# Designing a minibinder against the MPN domain of Ping_0056

This site asks a binder to cover exposed aliphatic side chains while accommodating the polar groups around them. On the MPN domain of UPF0758 protein Ping_0056 from Psychromonas ingrahamii, helices present leucine, isoleucine and alanine alongside arginine and a loop aspartate. Burying hydrocarbon is generally favorable, whereas burying a charge or backbone carbonyl without a partner is costly.

Target sequence: ALTSAAQTKAFLIAKMHNLPYEVFAAILLDTQHRIIRFHEFFFGSIDCATVHPRIIAQKVLSENAAAIILVHNHPSGDPSASEADKMITQKIVSALQLIDVRVLDHLVVGHKKCTSFAENGWI

Starting binder, 68 residues with three helices: SREMRRAIRDARRALREEVRAAREAGEPPRMPPELRRAVRDLRAVARREGYSPRERREVLIGVIDVIQ

Here is the predicted structure of the unmutated complex.
């Protein structure tokens, strides 16, 4: 299991930094924050029209996840979070609060590093 | 049941109102006190009617549909 934020970021960079398109995914976690699985939800342009909180909630419930870490990449390599990213994140946080699933973080993956919403106080 | 349908309707209405207000303000939706109360009421009704914890979560996924 991933035992630190640094290990999680390194894993995600290795997995996603080179993708030529945007992927919106999550790490699903159990009550002890052990990884259940990594799941890719949406592909291509990521915005409010393409990210569906209901689909995320359905998957989380089916896997009995207690928490998640959201992640998506920017093919440009720029890990900066946009205002759209912030709005999408809050929509998901609000939706998952209804089913008692905590969003621990949202990581934006660039070529060599990630931006963490939690470290920036955005979540 | 009638009580469940009312509780679902109240939760959906409260959430729909929050989504509209958030859109008008240019902000993401949040969990205001009235929405929290409606969701708490829905959970209490479901518990009284014998819904399992998983079934109660399934009901709430139906409410989430309001968040686009």
């Amino acid at each position: 299991a991933l035992t630190s934020a640094a290990q999680t970021k390194a894993f995600l960079i290795a997995k996603m930094h080179n993708l030529p398109y945007e992927v919106f995914a999550a790490i699903l976690l159990d009550t002890q924050h052990r990884i259940i699985r990594f799941h890719e939800f949406f592909f291509g342009s990521i915005d409010c029209a393409t990210v569906h909180p209901r689909i995320i909630a359905q998957k989380v419930l089916s896997e009995n996840a207690a928490a998640i870490i959201l992640v998506h990449n920017h093919p440009s390599g720029d890990p900066s979070a946009s205002e759209a990213d912030k709005m999408i994140t809050q929509k998901i946080v609000s939706a998952l609060q209804l089913i008692d699933v905590r969003v621990l973080d949202h990581l934006v993956v660039g070529h060599k590093k990630c931006t963490s919403f939690a470290e920036n106080g955005w979540i | 049941s009638r009580e469940m349908r009312r509780a679902i309707r109240d939760a959906r209405r409260a959430l729909r109102e929050e989504v509209r207000a958030a859109r008008e303000a240019g902000e993401p939706p949040r969990m205001p006190p009235e929405l929290r109360r409606a969701v708490r009421d829905l959970r209490a009704v479901a518990r009284r009617e014998g819904y399992s914890p998983r079934e109660r979560r399934e009901v709430l996924i139906g409410v989430i549909d309001v968040i686009q």

All structures and outcomes here are computed predictions, and none has been tested experimentally. Residues belong to the binder unless identified as the target's. The starting design is the current lead at the outset.

## Round 1: p.Arg43Met + p.Glu58Arg + p.Gln68Leu

The predicted verdict on these mutations is a large loss. In the current lead, Arg43 on helix 2 forms a salt bridge with target Asp100 and hydrogen-bonds to the backbone of target Leu98. A methionine side chain can do neither. Terminal Gln68 makes a backbone hydrogen bond to target Lys91, while Glu58 on helix 3 has no stable contact. The variant cannot be placed reliably, so the cause remains uncertain, and it is dropped.

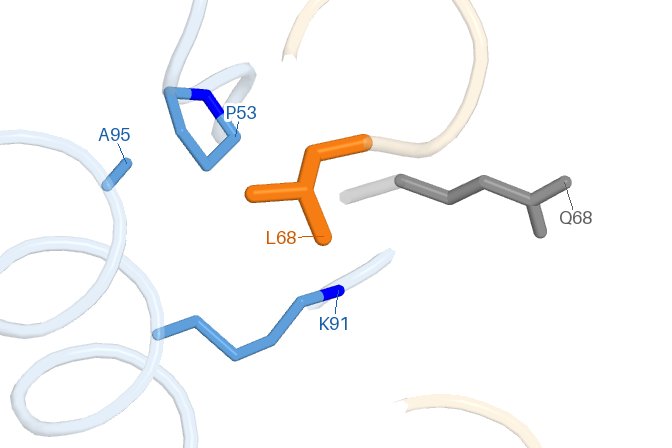
Binder p.Gln68Leu is overlaid on the earlier pose, with the old side chain gray, the new one orange, and target Pro53, Lys91 and Ala95 blue. Here and below, any dashes link polar atoms that lie close in one sampled model; the text follows the consensus of the predictions, so the two can differ.

## Round 2: p.Leu15Lys + p.Arg57Gln + p.Ile64Ala

The modelled interaction suffers badly. Before mutation, Leu15 on helix 1 rests on target Leu98. On helix 3, Arg57 meets target Leu61, and Ile64 covers target Pro53, Arg54 and Ala95. No dependable pose emerges, but adding charge beside a leucine and shortening Ile64 could both weaken nonpolar packing. The starting design stays.

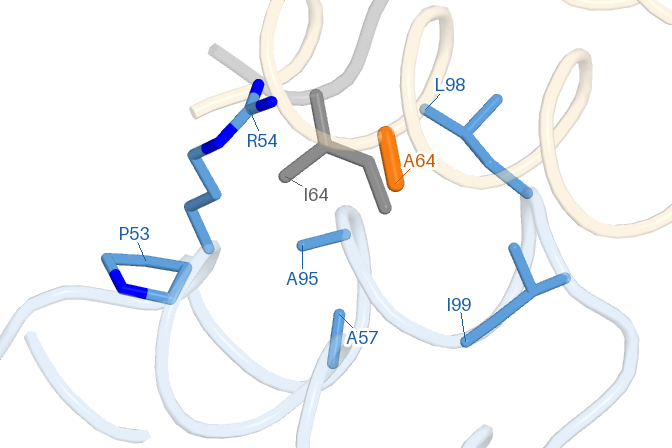
Binder p.Ile64Ala is overlaid on the earlier pose near target Pro53, Arg54 and Ala95.

## Round 3: p.Met31Phe + p.Arg57Ile + p.Gln68Leu

For this combination, the model expects binding to rise. Loop residue Met31 touches target Gln97 and Leu98, and Phe31 keeps only the leucine contact. Ile57 retains target Leu61 and adds target Ser62. Leu68 preserves the backbone hydrogen bond to target Lys91 while gaining packing against target Pro53 and Arg54.

The binder repositions: Arg40 on helix 2 takes over the salt bridge to target Asp100 from Arg43, and Ile67 reaches target Leu98. Better hydrophobic coverage is a plausible explanation, although no single mutation can be credited. All three enter the current lead.

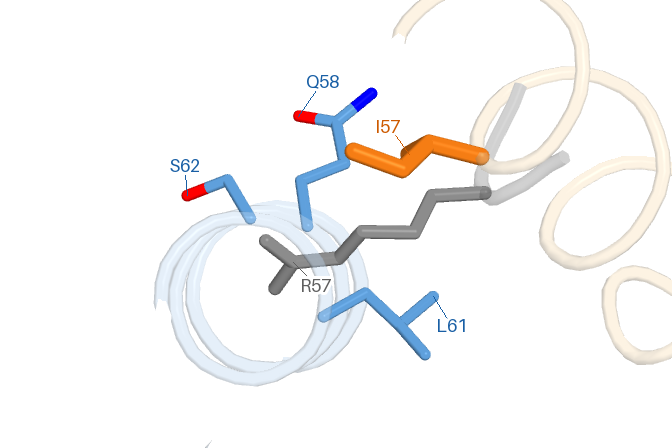
Binder p.Arg57Ile appears beside target Gln58, Leu61 and Ser62, with the old binder overlaid on the new pose.

## Round 4: p.Leu15Met + p.Phe31Met + p.Ile61Ser

These mutations seem to diminish predicted affinity sharply. Leu15 and Phe31 both lean on target Leu98 in the current lead, and Ile61 on helix 3 lies among target Arg54, Ala57, Gln58 and Leu61. A small, polar serine would probably leave that surface poorly covered, though the variant gives no trustworthy structure to check. None is kept.

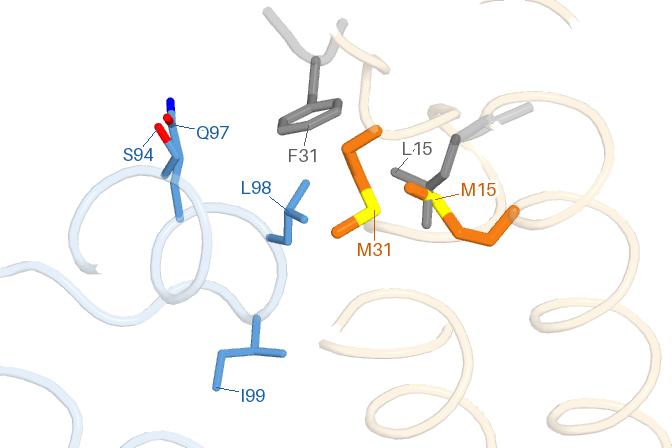
Binder p.Phe31Met + p.Leu15Met is shown with target Ser94, Gln97, Leu98 and Ile99.

## Round 5: p.Ala46Ile + p.Ile67Val

This pair pushes predicted binding strongly upward. At the end of helix 3, Ile67 contacts target Ser94, Ala95 and Leu98, and the smaller Val67 gives up the serine. Position 46 on helix 2 has no persistent target contact before or after. Elsewhere, Pro29 gains packing and a backbone hydrogen bond with target Ser94, and Leu60 gains target Ile99.

Valine may let the binder settle more closely, or Ile46 may support its fold, but the contacts cannot separate these ideas. Both mutations carry forward.

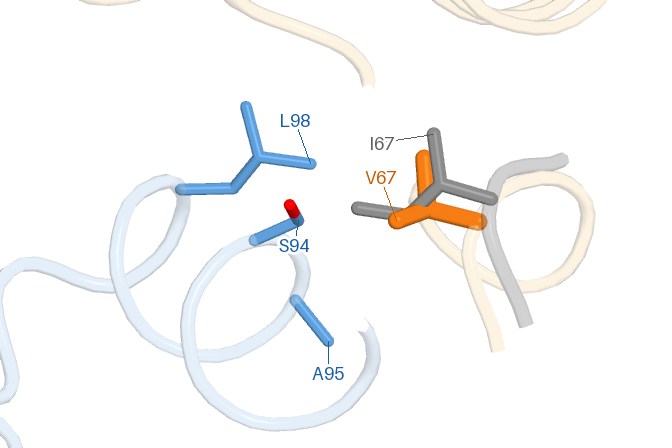
Binder p.Ile67Val is shown against target Ser94, Ala95 and Leu98.

## Round 6: p.Glu18Ala + p.Glu24Arg + p.Leu68Gln

Against the current lead, this variant's computed binding is judged far worse. Neither helix 1 glutamate steadily engages the target, whereas Leu68 lies against target Pro53 and Arg54. Returning to glutamine may weaken that packing, and the added net positive charge may also matter. No credible pose results, and the current lead stands.

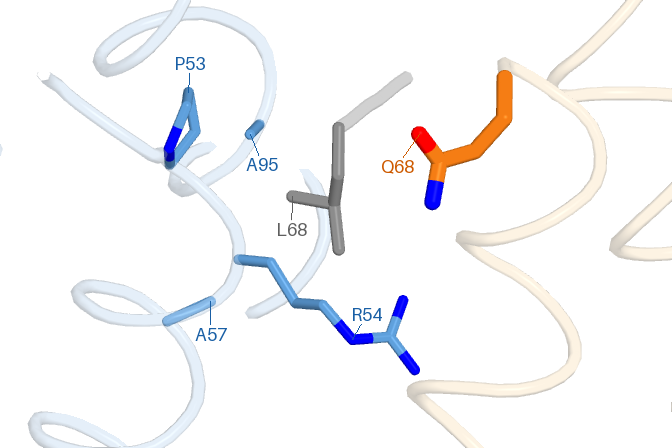
Binder p.Leu68Gln is overlaid on the earlier pose near target Pro53, Arg54, Ala57 and Ala95.

## Round 7: p.Ala11Leu + p.Glu18Ala + p.Arg43Met

The computed verdict is a heavy loss. Ala11 and Glu18 on helix 1 lack stable target contacts, but Arg43 now hydrogen-bonds to the backbone of target Ile99. Methionine removes that donor, and a larger residue 11 could disturb the binder's own packing. The variant's placement is unresolved, and it is discarded.

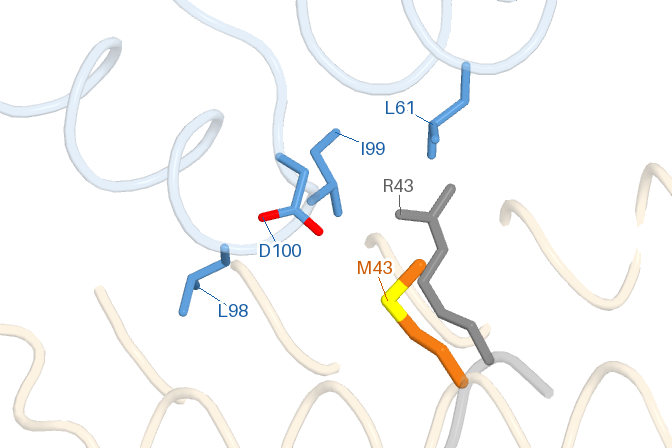
Binder p.Arg43Met is shown with target Leu61, Leu98, Ile99 and Asp100.

## Round 8: p.Arg43Met + p.Ser52Ala

The predicted interaction suffers with this pair. Met43 trades arginine's hydrogen bond to the target Ile99 backbone for packing against target Leu61 and Ile99. Loop residue 52, previously without a steady contact, just grazes target Leu61 as alanine.

As the binder shifts, Arg47 reaches target Ala66 and the target Asp100 backbone, and Ile64 gains target Ala95. Leu15 and Pro28 leave target Leu98 and Gln90, respectively, and Pro29 loses its hydrogen bond to target Ser94. The new contacts apparently do not repay those lost, so the current lead is retained.

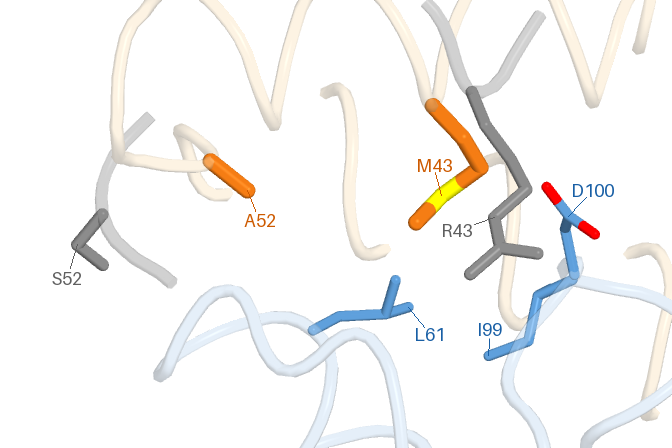
Binder p.Arg43Met + p.Ser52Ala appears near target Leu61, Ile99 and Asp100, with the old binder overlaid on the new pose.

## Round 9: p.Phe31Tyr + p.Arg43Ala + p.Leu68Lys

Here the model expects binding to fall steeply. Tyrosine adds a hydroxyl where Phe31 meets target Ser94 and Leu98, alanine removes the bond to the target Ile99 backbone, and lysine brings positive charge near target Arg54. Any of these could hurt, and there is no reliable pose to help distinguish them. None is adopted.

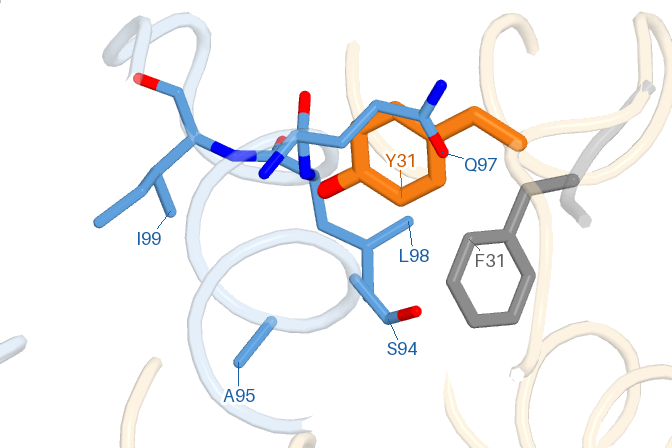
Binder p.Phe31Tyr is overlaid on the earlier pose beside target Ser94, Gln97 and Leu98.

## Round 10: p.Pro28Thr + p.Arg40His + p.Leu68Gln

This set appears to diminish modelled affinity greatly. In the current lead, Pro28 touches target Gln90, Arg40 pairs with target Asp100, and Leu68 covers target Pro53 and Arg54. A looser loop, a lost charge pair and a more polar terminus are all possible costs, but the complex is too uncertain to inspect. The current lead stays.

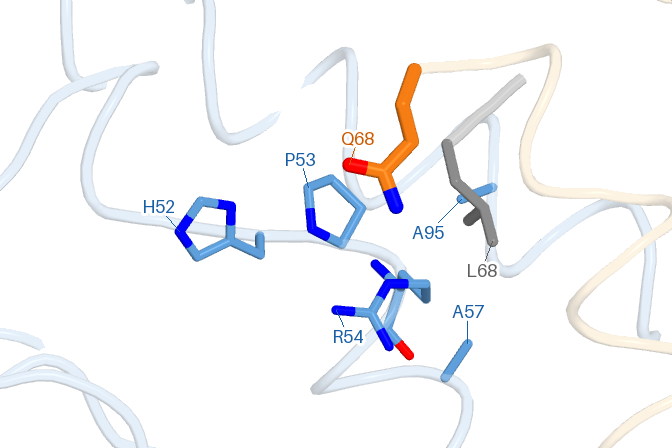
Binder p.Leu68Gln is shown with target His52, Pro53, Arg54, Ala57 and Ala95.

## Round 11: p.Arg40Leu + p.Arg56Ala + p.Gly62Glu

Together, these mutations push expected binding upward. Leu40 rests against target Asp100 in place of arginine's salt bridge. Positions 56 and 62 on helix 3 have no lasting target contact in either design.

The pose adjusts so that Arg43 adds packing with target Leu61 and a hydrogen bond to the target Ala65 backbone, while Arg47 bonds to the target Asp100 backbone. Leu15 and Pro28 lose their packing with target Leu98 and Gln90, and Pro29 loses its bond to target Ser94. Stronger anchoring by helix 2 may explain the gain, and replacing glycine may steady helix 3. All three mutations join the current lead.

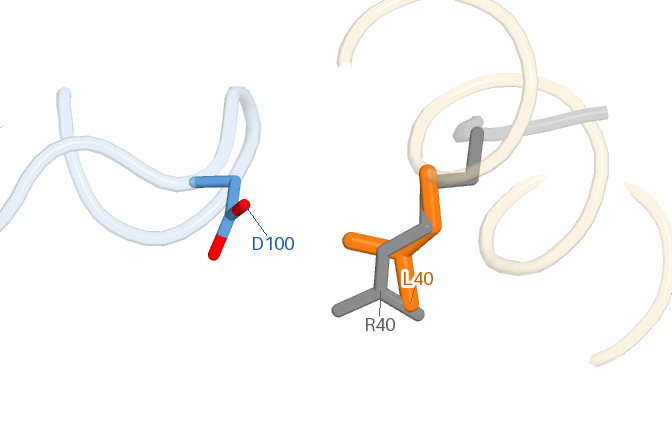
Binder p.Arg40Leu is shown beside target Asp100.

## Round 12: p.Asp41Arg + p.Arg43Met + p.Glu58Arg

Compared with the current lead, predicted binding is judged much worse. Arg43 by now lies against target Leu61 and Ile99 and hydrogen-bonds to the backbones of target Ala65 and Ile99. Methionine could supply only the packing. Asp41 and Glu58 lack steady target partners, though reversing their charges may contribute. The variant has no well-defined pose and is set aside.

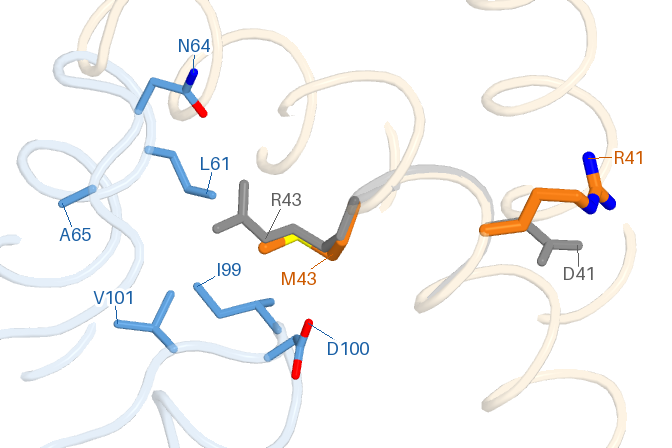
Binder p.Arg43Met + p.Asp41Arg is overlaid on the earlier pose near target Leu61, Ala65, Ile99 and Asp100.

## Round 13: p.Glu18Ala + p.Ala25Ser + p.Arg43Met

The modelled verdict is a large loss. Glu18 and Ala25 on helix 1 make no stable target contact, leaving the lost Arg43 hydrogen bonds as the likeliest cause. That remains an inference, since the mutation is not isolated and no convincing pose forms. The current lead is unchanged.

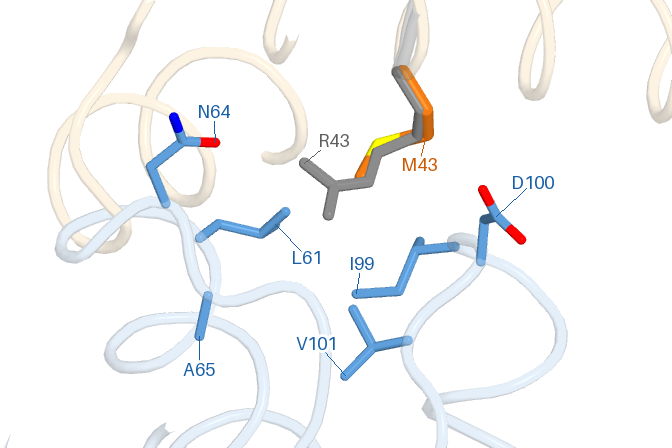
Binder p.Arg43Met is overlaid on the earlier pose among target Leu61, Asn64, Ala65 and Ile99.

## Round 14: p.Val39Met + p.Arg43Phe + p.Ser52Phe

The computed interaction suffers severely. Val39 on helix 2 only brushes target Leu98 and Ile99, while Ser52 hydrogen-bonds to the target Leu61 backbone. Phenylalanines at 43 and 52 remove side-chain donors and, together with methionine at 39, may crowd the interface. The model cannot settle on a placement, and the mutations are dropped.

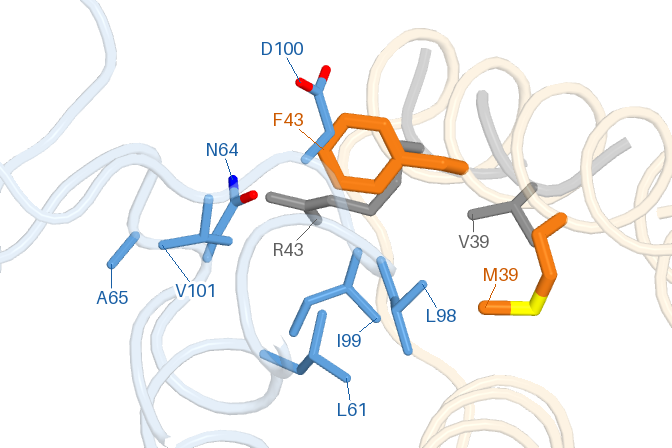
Binder p.Arg43Phe + p.Val39Met is shown with target Leu61, Ala65, Leu98 and Ile99.

## Round 15: p.Leu60Met + p.Ile61Trp + p.Asp65Gln

For these helix 3 mutations, the model expects binding to fall sharply. Leu60 fits against target Leu61 and Ile99, Ile61 meets target Ala57, Gln58 and Leu61, and Asp65 forms a salt bridge with target Arg54. Tryptophan may be too bulky, and glutamine lacks aspartate's charge. No dependable structure confirms either explanation, and the current lead holds.

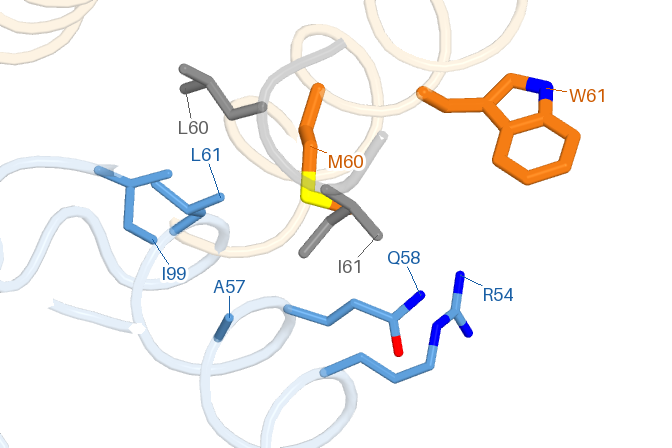
Binder p.Leu60Met + p.Ile61Trp is overlaid on the earlier pose near target Ala57, Gln58, Leu61 and Ile99.

## Round 16: p.Phe31Ile + p.Leu40Asn + p.Gly50Thr

This combination seems to diminish predicted affinity greatly. Ile31 still contacts target Leu98, but Asn40 only skims target Asp100, where leucine packs. Loop position 50 grazes target Asn64 either way, and Arg36 gains a hydrogen bond to the target Leu98 backbone. These modest changes do not explain so large a loss, although replacing glycine may strain the loop. None is kept.

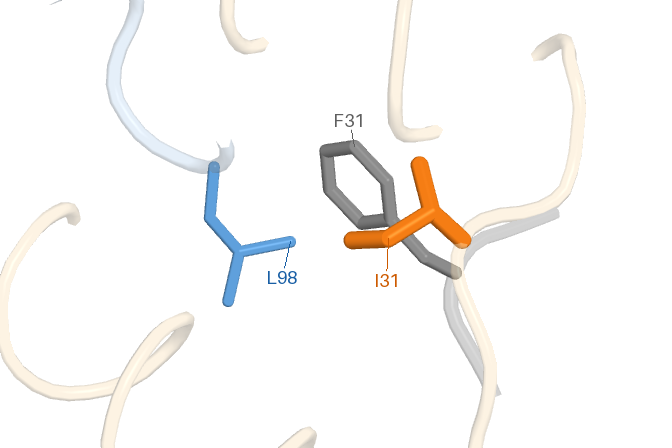
Binder p.Phe31Ile is shown against target Leu98.

## Final design: p.Met31Phe + p.Arg40Leu + p.Ala46Ile + p.Arg56Ala + p.Arg57Ile + p.Gly62Glu + p.Ile67Val + p.Gln68Leu

The best design combines rounds 3, 5 and 11. Its predicted binding is far better than the starting design's, and its interface is modelled with confidence.

Final sequence: SREMRRAIRDARRALREEVRAAREAGEPPRFPPELRRAVLDLRAVIRREGYSPREAIEVLIEVIDVVL

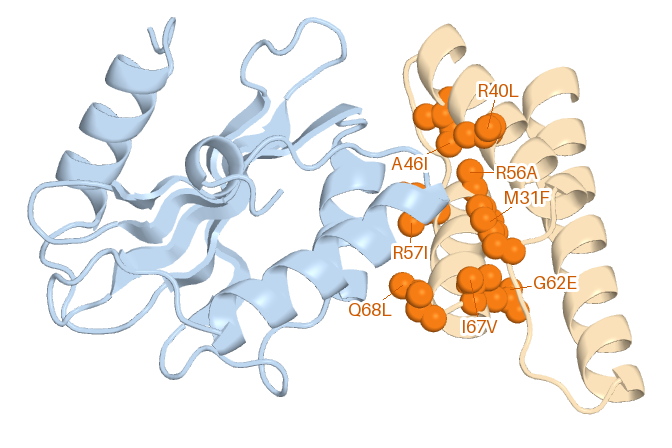
The final complex shows the target in pale blue and the binder in pale orange, with side chains that differ from the start as orange spheres.

## What the predictions favor

The predictions favor an aliphatic face along helix 3 and the terminus. Ile57, Leu60 and Ile61 gather around target Leu61, Ile64 covers target Ala95 and Ile99, and Val67 and Leu68 join the aromatic Phe31 at target Leu98.

Around that face, they favor matched polar partners. Arg43 combines packing with hydrogen bonds to the backbones of target Ala65 and Ile99, and every variant replacing it fares worse, though always alongside other mutations. Arg47 pairs with target Asp100, Asp65 pairs with target Arg54, and the small Ser52 bonds to the target Leu61 backbone. Position 40 can be leucine in a design where Arg47 serves target Asp100.

Because the mutations come in groups, the cautions are inferences. The predictions argue against removing the donor at 43, shrinking Ile61 or Ile64, placing bulky aromatics at 52 or 61, and putting a polar or charged side chain at 68.